# Editing a helical minibinder against a halobacterial NYN domain

The starting design is a 79-residue minibinder that lays two helices against a largely helical face of its target, an NYN domain-containing protein from Halobacteria.

Target sequence: MEQQDHRQGTTVNHRVALFVDGPNVLREEFDVDLDDVRQTAEETGQLVLTNLYLDEHATPGLIQAAEARGFAITVTSGDVDVRLAVDLTAFAVEKRADIIIIASRDTDFKPAIETANQYGIQTIAVSPSAFGRSDALRNAASRSQTLNAKTAETQDETQPQFIGYDDQ

Starting binder: HNSRYSGHPPEVEARWRRELAPLLRALEKTMNAKKRVDRRLARDGGKSEADRALRAELKAQIDELWRQIFQVTDEFDAQ

Structure prediction before any mutation:
């Protein structure tokens, strides 16, 4: 038998779609760097979509900064997470990606994630920080990750990061 | 480029759009309505019995819409 195991040890070059829930991720307390969000997705495969969802209160400066980082912007007067979930569902049904990454804290995405899973699309939940994590979203997705936001620099410098949940 | 869309005949795509699009629109409308009720309940500490009942009804409608979306997408994928 041929012993050439052609699993190649690494992933095939998958098409990746990134959906970012702006209001729930781009909060001051998380200090999220959109470059890090994009980099996380690029490490997973080839980006075919990078959408950032914003509400109608988004400033032109935020929009310009996100566009400079390669994000397509969707602004909605309705709830952002609802529009994202609907768009994600449509994208999954159209089979436009092999992997869908959702950066959010909200639980409303579970049925959309389940739809993507039914189509064999891998889903990755990305949380803005350990304190911004949604267990329901993490449990629905195939994988989960937490961004290394600089939470210590935006909070009390004397506060340890690994004291238990209620010791802070 | 949308080359991966070439997997479905035009008549199948038209049927899918006819069946799925209204469900997605209804889902968006109903989810937004539930979000408004959730915000009211957050403001009153969850006290309104009428709003709790409405939230439960809207959740049931959302669950049913998702079930119908799953059914349509399963039929579409099978073709």
């Amino acid at each position: 038998m041929e012993q050439q195991d052609h699993r190649q040890g690494t992933t095939v070059n998958h098409r990746v779609a990134l959906f970012v829930d702006g209001p729930n991720v781009l909060r001051e307390e998380f200090d999220v760097d959109l470059d890090d969000v994009r980099q996380t997705a690029e490490e997973t495969g080839q980006l075919v979509l990078t959408n950032l969802y914003l509400d109608e209160h988004a400033t032109p400066g935020l929009i310009q900064a996100a566009e400079a980082r390669g994000f397509a912007i969707t602004v909605t007067s309705g709830d952002v997470d609802v529009r994202l979930a609907v768009d994600l569902t449509a994208f999954a049904v159209e089979k436009r990606a092999d992997i869908i990454i959702i950066a959010s804290r909200d639980t409303d995405f579970k049925p959309a994630i389940e739809t993507a899973n039914q189509y064999g699309i891998q889903t990755i939940a990305v949380s803005p920080s350990a304190f911004g994590r949604s267990d329901a979203l993490r449990n629905a997705a195939s994988r989960s990750q937490t961004l290394n936001a600089k939470t210590a620099e935006t909070q009390d410098e004397t506060q340890p990061q690994f004291i238990g949940y209620d010791d802070q | 480029h949308n080359s991966r869309y070439s997997g479905h005949p035009p008549e199948v795509e038209a049927r899918w759009r006819r069946e799925l699009a209204p469900l997605l629109r209804a889902l968006e409308k109903t989810m937004n309505a539930k979000k408004r009720v959730d915000r009211r309940l957050a403001r009153d500490g969850g006290k309104s019995e009428a709003d709790r009942a409405l939230r439960a009804e809207l959740k049931a409608q959302i669950d049913e819409l998702w079930r119908q979306i799953f059914q349509v997408t399963d039929e579409f994928d099978a073709q």

Along the binder's first helix, Trp16, Leu20, Leu24 and Met31 cover a mostly nonpolar strip running from target Val93 to Val82, while binder Lys35 and Arg39 pair with target aspartates. On the second helix, Trp66 rests against target Pro111 and Ala112, and later turns reach target Thr115, Gln118 and Tyr119.

Every structure and outcome here reflects a computer prediction, not a lab result. Each round makes one edit to the reference, meaning the best design so far.

## Round 1: L20W

Does L20W compromise predicted binding relative to the starting design? Yes, it does. Binder Leu20 sits on the first helix against target Val93, and with tryptophan there, the binder cannot be placed reliably. The double ring is probably too bulky for this spot.

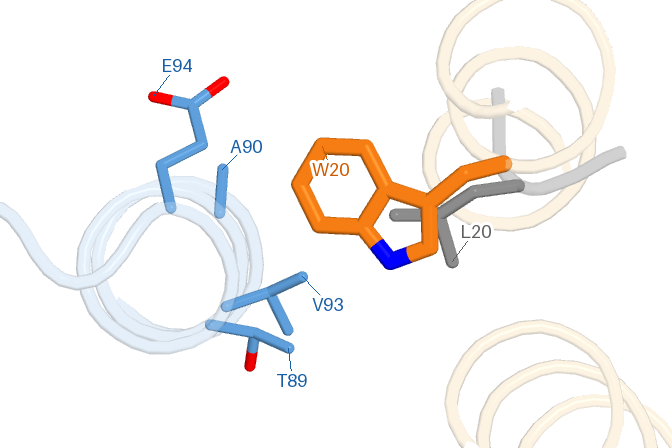
L20W, with the old side chain in gray, the new one in orange, and target Thr89, Ala90, Val93 and Glu94 in blue. Here and below, any dashes link polar atoms that lie close in one sampled model; the discussion ignores those that don't recur across predictions.

## Round 2: N32W

Is the target expected to be bound less tightly after N32W? Yes, less tightly. Binder Asn32, farther along the first helix, hydrogen-bonds to the backbone of target Asp79. The variant has no dependable docking position, perhaps because a large ring cannot nestle against that loop as a small amide does.

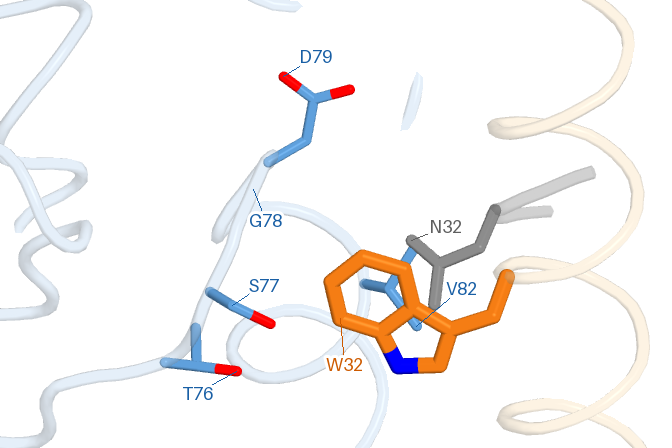
N32W beside target Thr76, Ser77, Gly78, Asp79 and Val82.

## Round 3: E28M

Would E28M make modelled binding worse or better? Worse. Glu28 on the binder's first helix leans on target Val82. Methionine ordinarily suits a valine neighbor, yet the predicted arrangement becomes uncertain, which suggests that the glutamate's charge matters.

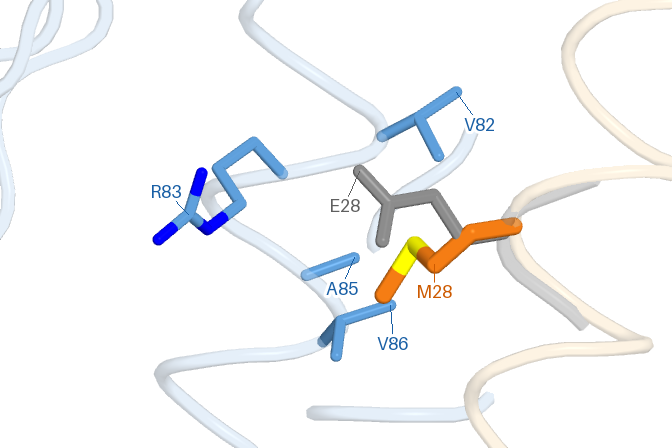
E28M, with the variant laid onto the earlier design's pose, near target Val82, Arg83, Ala85 and Val86.

## Round 4: F70K

Is the F70K variant a predicted improvement over the reference? Yes, and it becomes the new reference. Phe70 on the binder's second helix lies against target Thr115 and Gln118, whereas lysine finds no lasting partner. The contacts do not explain the gain, though a flexible side chain may suit this polar edge better than a rigid ring.

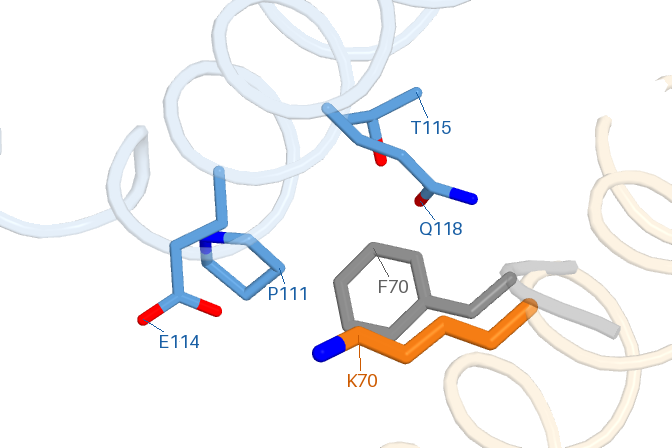
F70K with target Pro111, Glu114, Thr115 and Gln118.

## Round 5: N2P

Does N2P compromise computed binding? No, it is a large improvement, and it joins F70K in the reference. Neither asparagine nor proline keeps hold of the target from this spot in the binder's opening loop.

The changes appear elsewhere. Binder Leu27 now meets target Val86, and target Thr89 trades its contact with binder Leu24 for a hydrogen bond from Trp66 and packing from Ile69. Proline restricts the backbone and may indirectly favor this seating, but no direct contact accounts for it.

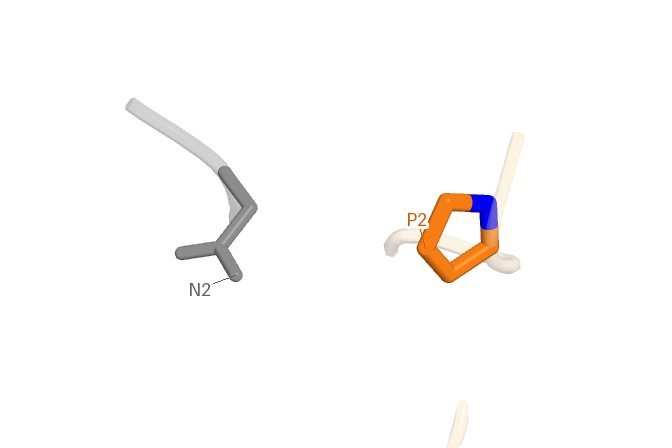
N2P, with the old binder laid onto the new pose and no target residue near enough to draw.

## Round 6: Y5F

Will the predicted grip on the target loosen after Y5F? Yes, it loosens. Tyr5 in the binder's opening loop rests on target Lys95 and Arg96, while phenylalanine, lacking the hydroxyl, meets target Glu94. Binder Trp66 and Ile69 also lose their links to target Thr89, and binder Lys70 loses a contact it has picked up with target Gln118. The cost may lie in unsettling the second helix.

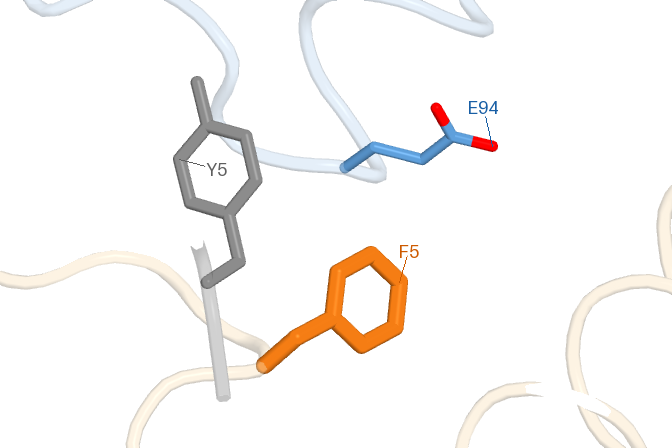
Y5F near target Glu94, with the old binder laid onto the new pose.

## Round 7: E28R

Would E28R make this a worse or a better binder in the predictions? Far worse. Binder Glu28 now touches target Val82 and Val86, and reversing its charge leaves no trustworthy docked arrangement. Repulsion from nearby target Arg83 is a plausible cause, and would fit the milder setback with neutral methionine.

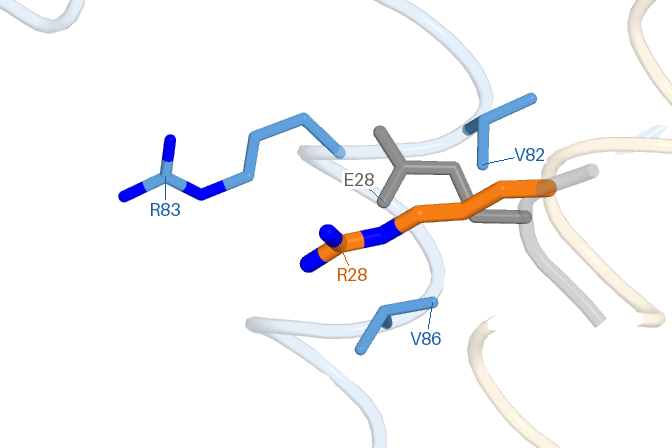
E28R alongside target Val82, Arg83 and Val86.

## Round 8: L27F

Does L27F improve on the reference's modelled binding? No, it is a long step backward. Leu27 on the binder's first helix fits against target Val86, but with phenylalanine the prediction finds no convincing fit. There seems to be too little room for a broad, flat ring.

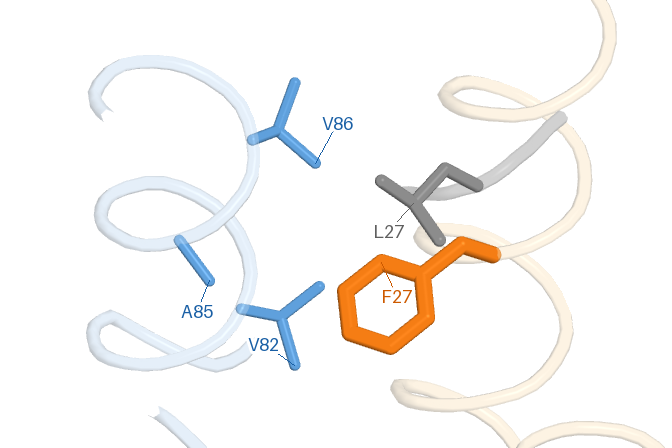
L27F with target Val82, Ala85 and Val86.

## Round 9: N32F

Does N32F compromise predicted binding? Yes, it does. Binder Asn32 touches target Val82 and hydrogen-bonds to the backbone of target Asp79. Phenylalanine lies against both but cannot form that bond. As with tryptophan, aromatic bulk appears to be a poor trade for a small polar group.

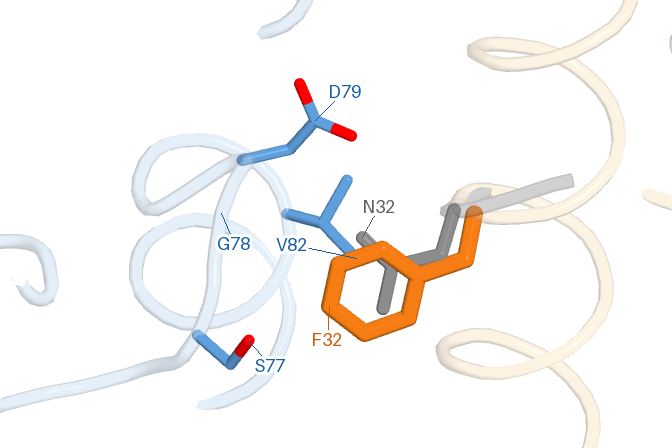
N32F next to target Ser77, Gly78, Asp79 and Val82.

## Round 10: Y5W

Is the target expected to be held less tightly after Y5W? Yes, less tightly. Like phenylalanine, tryptophan leaves target Lys95 and Arg96 for Glu94. Binder Trp66 now touches target Thr89 without a hydrogen bond, binder Ile69 loses that threonine, and the hydrogen bond to target Tyr119 passes from binder Asp74 to Thr73. Both aromatic replacements disturb the hold on Thr89, which may be their shared weakness.

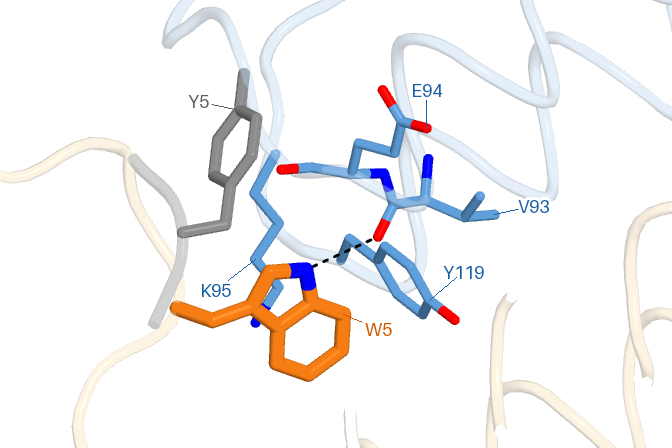
Y5W with target Val93, Glu94, Lys95 and Tyr119, the old binder laid onto the new pose.

## Round 11: W66Y

Would W66Y make computed binding worse or better? Better, so it is carried forward with N2P and F70K. On the binder's second helix, tyrosine preserves tryptophan's hydrogen bond to target Thr89 and its contacts with target Pro111 and Ala112, and adds packing against Thr89. The smaller ring probably fits more snugly. The gain comes even though binder Asn32 loses its hydrogen bond to target Asp79.

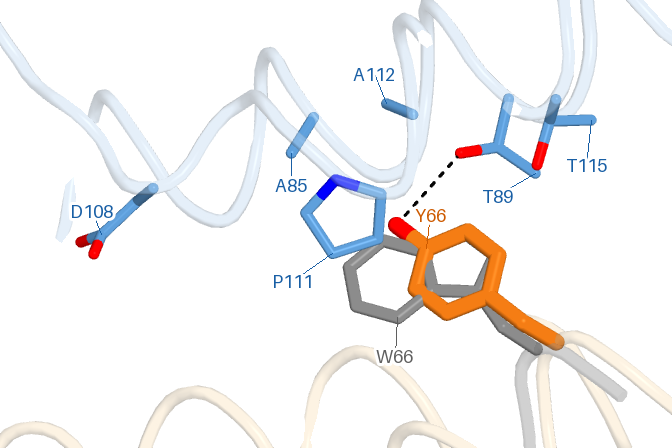
W66Y among target Ala85, Thr89, Asp108, Pro111, Ala112 and Thr115.

## Round 12: K70M

Does K70M compromise modelled binding? No, it roughly matches the reference, which keeps lysine. Binder Lys70 touches target Gln118, while methionine reaches target Thr115 and Tyr119, and its backbone hydrogen-bonds to the latter. The extra contacts bring no clear benefit, consistent with a site that accepts either flexible chain.

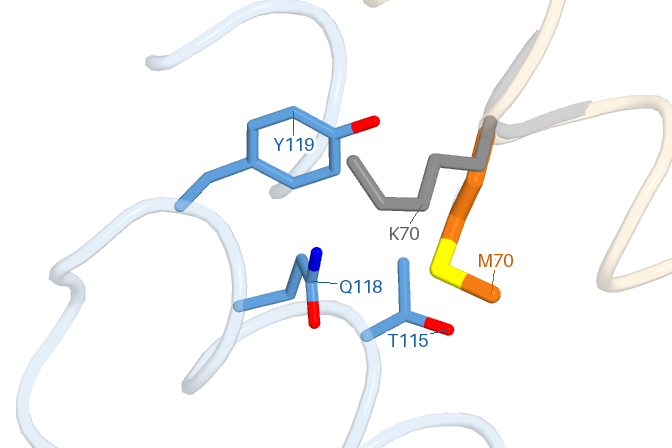
K70M beside target Thr115, Gln118 and Tyr119.

## Round 13: I69V

Is the target predicted to be bound less tightly after I69V? No, about equally tightly, and isoleucine stays. Ile69 on the binder's second helix presses on target Thr89, whereas the shorter valine only grazes Thr89 and Val93. Binder Tyr66 loses its hydrogen bond to Thr89 while binder Asn32 regains its bond to target Asp79, so the changes may offset each other.

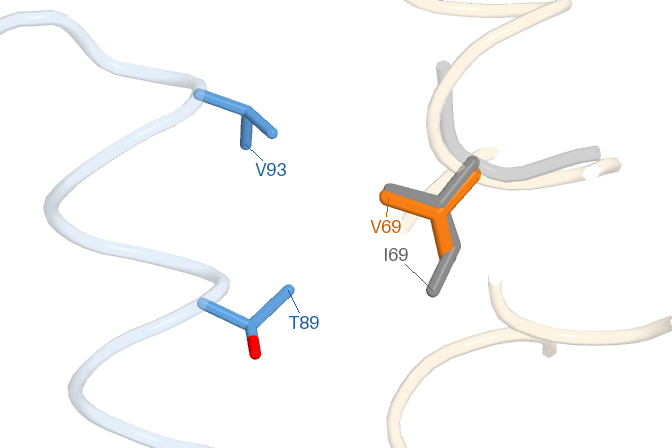
I69V with target Thr89 and Val93.

## Round 14: L27Y

Would L27Y leave predicted binding worse or better? Far worse. Tyrosine touches target Val86 just as leucine does, and binder Tyr5 even gains a contact with target Arg96, so the contacts do not explain the drop. Taken with L27F, it suggests that aromatic rings are the wrong shape here.

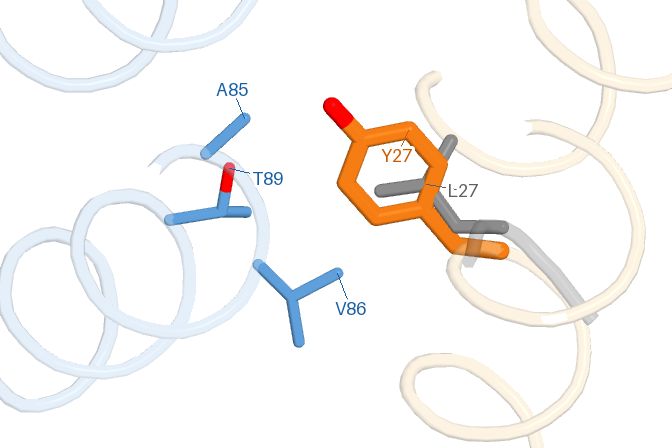
L27Y near target Ala85, Val86 and Thr89.

## Round 15: Y5R

Is the Y5R variant an improvement in computed binding? No, it is on par, and tyrosine stays. In this reference, binder Tyr5 rests on target Glu94. Arginine keeps that contact and hydrogen-bonds to the backbone of target Val93, but also brings its positive charge against target Lys95.

Elsewhere, binder Asn32 recovers its hydrogen bond, binder Thr73 leaves target Val93, and the salt bridges from binder Lys35 and Asp77 to target Asp108 and Lys95, respectively, disappear. Gains and losses seem to cancel.

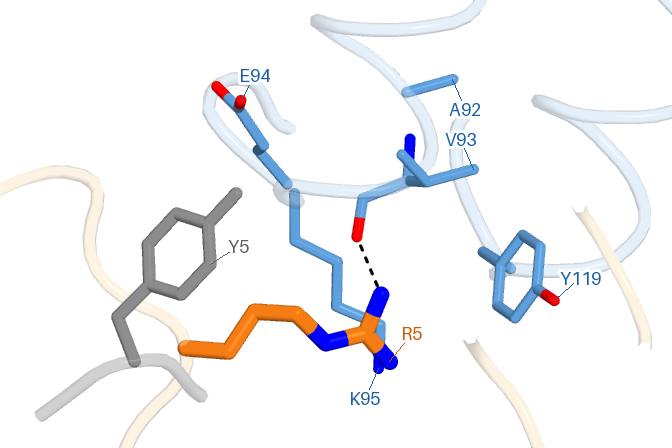
Y5R among target Ala92, Val93, Glu94, Lys95 and Tyr119.

## Round 16: T73I

Does T73I compromise predicted binding? Yes, it does. On the binder's second helix, both threonine and isoleucine touch target Val93 and Tyr119. Although binder Arg4 gains hydrogen bonds to the target backbone, binder Trp16 loses target Val93, binder Asp74 its hydrogen bond to target Tyr119, and binder Asp77 its salt bridge to target Lys95. The larger, nonpolar side chain may nudge these neighbors out of place.

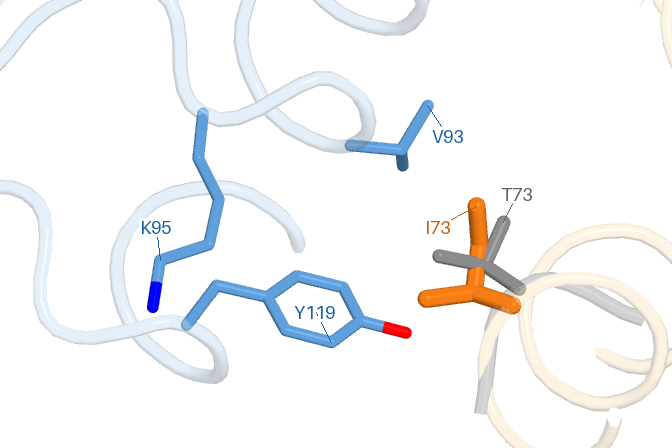
T73I with target Val93, Lys95 and Tyr119.

## N2P, F70K and W66Y together

The best design carries N2P, F70K and W66Y. It is predicted to bind far better than the starting design, and its interface is modelled with confidence.

Final binder: HPSRYSGHPPEVEARWRRELAPLLRALEKTMNAKKRVDRRLARDGGKSEADRALRAELKAQIDELYRQIKQVTDEFDAQ

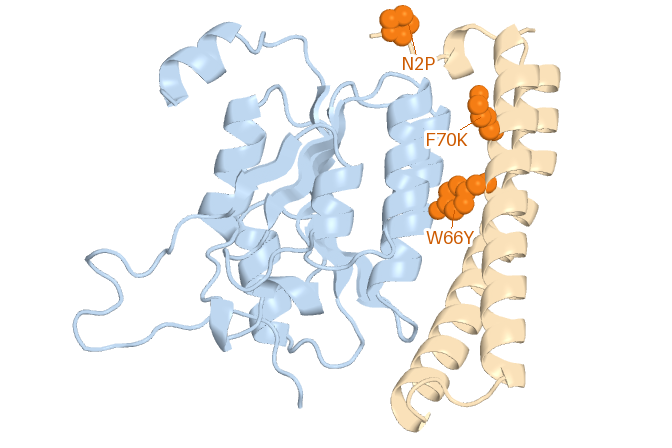
The whole final complex, with the target in pale blue, the binder in pale orange and the side chains changed by N2P, F70K and W66Y as orange spheres.

## What this target wants from a binder

The predictions favor a close-fitting nonpolar surface over target Val82, Val86, Ala90 and Val93, supplied by binder Trp16, Leu20, Leu24, Leu27 and Met31. Complementary charges surround it: binder Lys35 and Arg39 face target Asp79, Asp81, Asp106 and Asp108, binder Glu28 pairs with target Arg83, and binder Asp77 pairs with target Lys95.

On the binder's second helix, they favor tyrosine at 66, which both packs against and hydrogen-bonds to target Thr89, and threonine over isoleucine at 73. Position 69 accepts isoleucine or valine. At 70, lysine beats phenylalanine, and methionine does about as well as lysine. In the opening loop, proline is favored at 2 despite having no steady target partner, and tyrosine or arginine at 5.

The changes to avoid, by the same predictions, are above all an aromatic ring at binder position 27 and arginine at 28. Tryptophan at 20, methionine at 28, and phenylalanine or tryptophan at 5 or 32 also fare poorly. No edit that enlarges a side chain improves predicted binding here, so this surface appears to reward fit and matching charge over added bulk.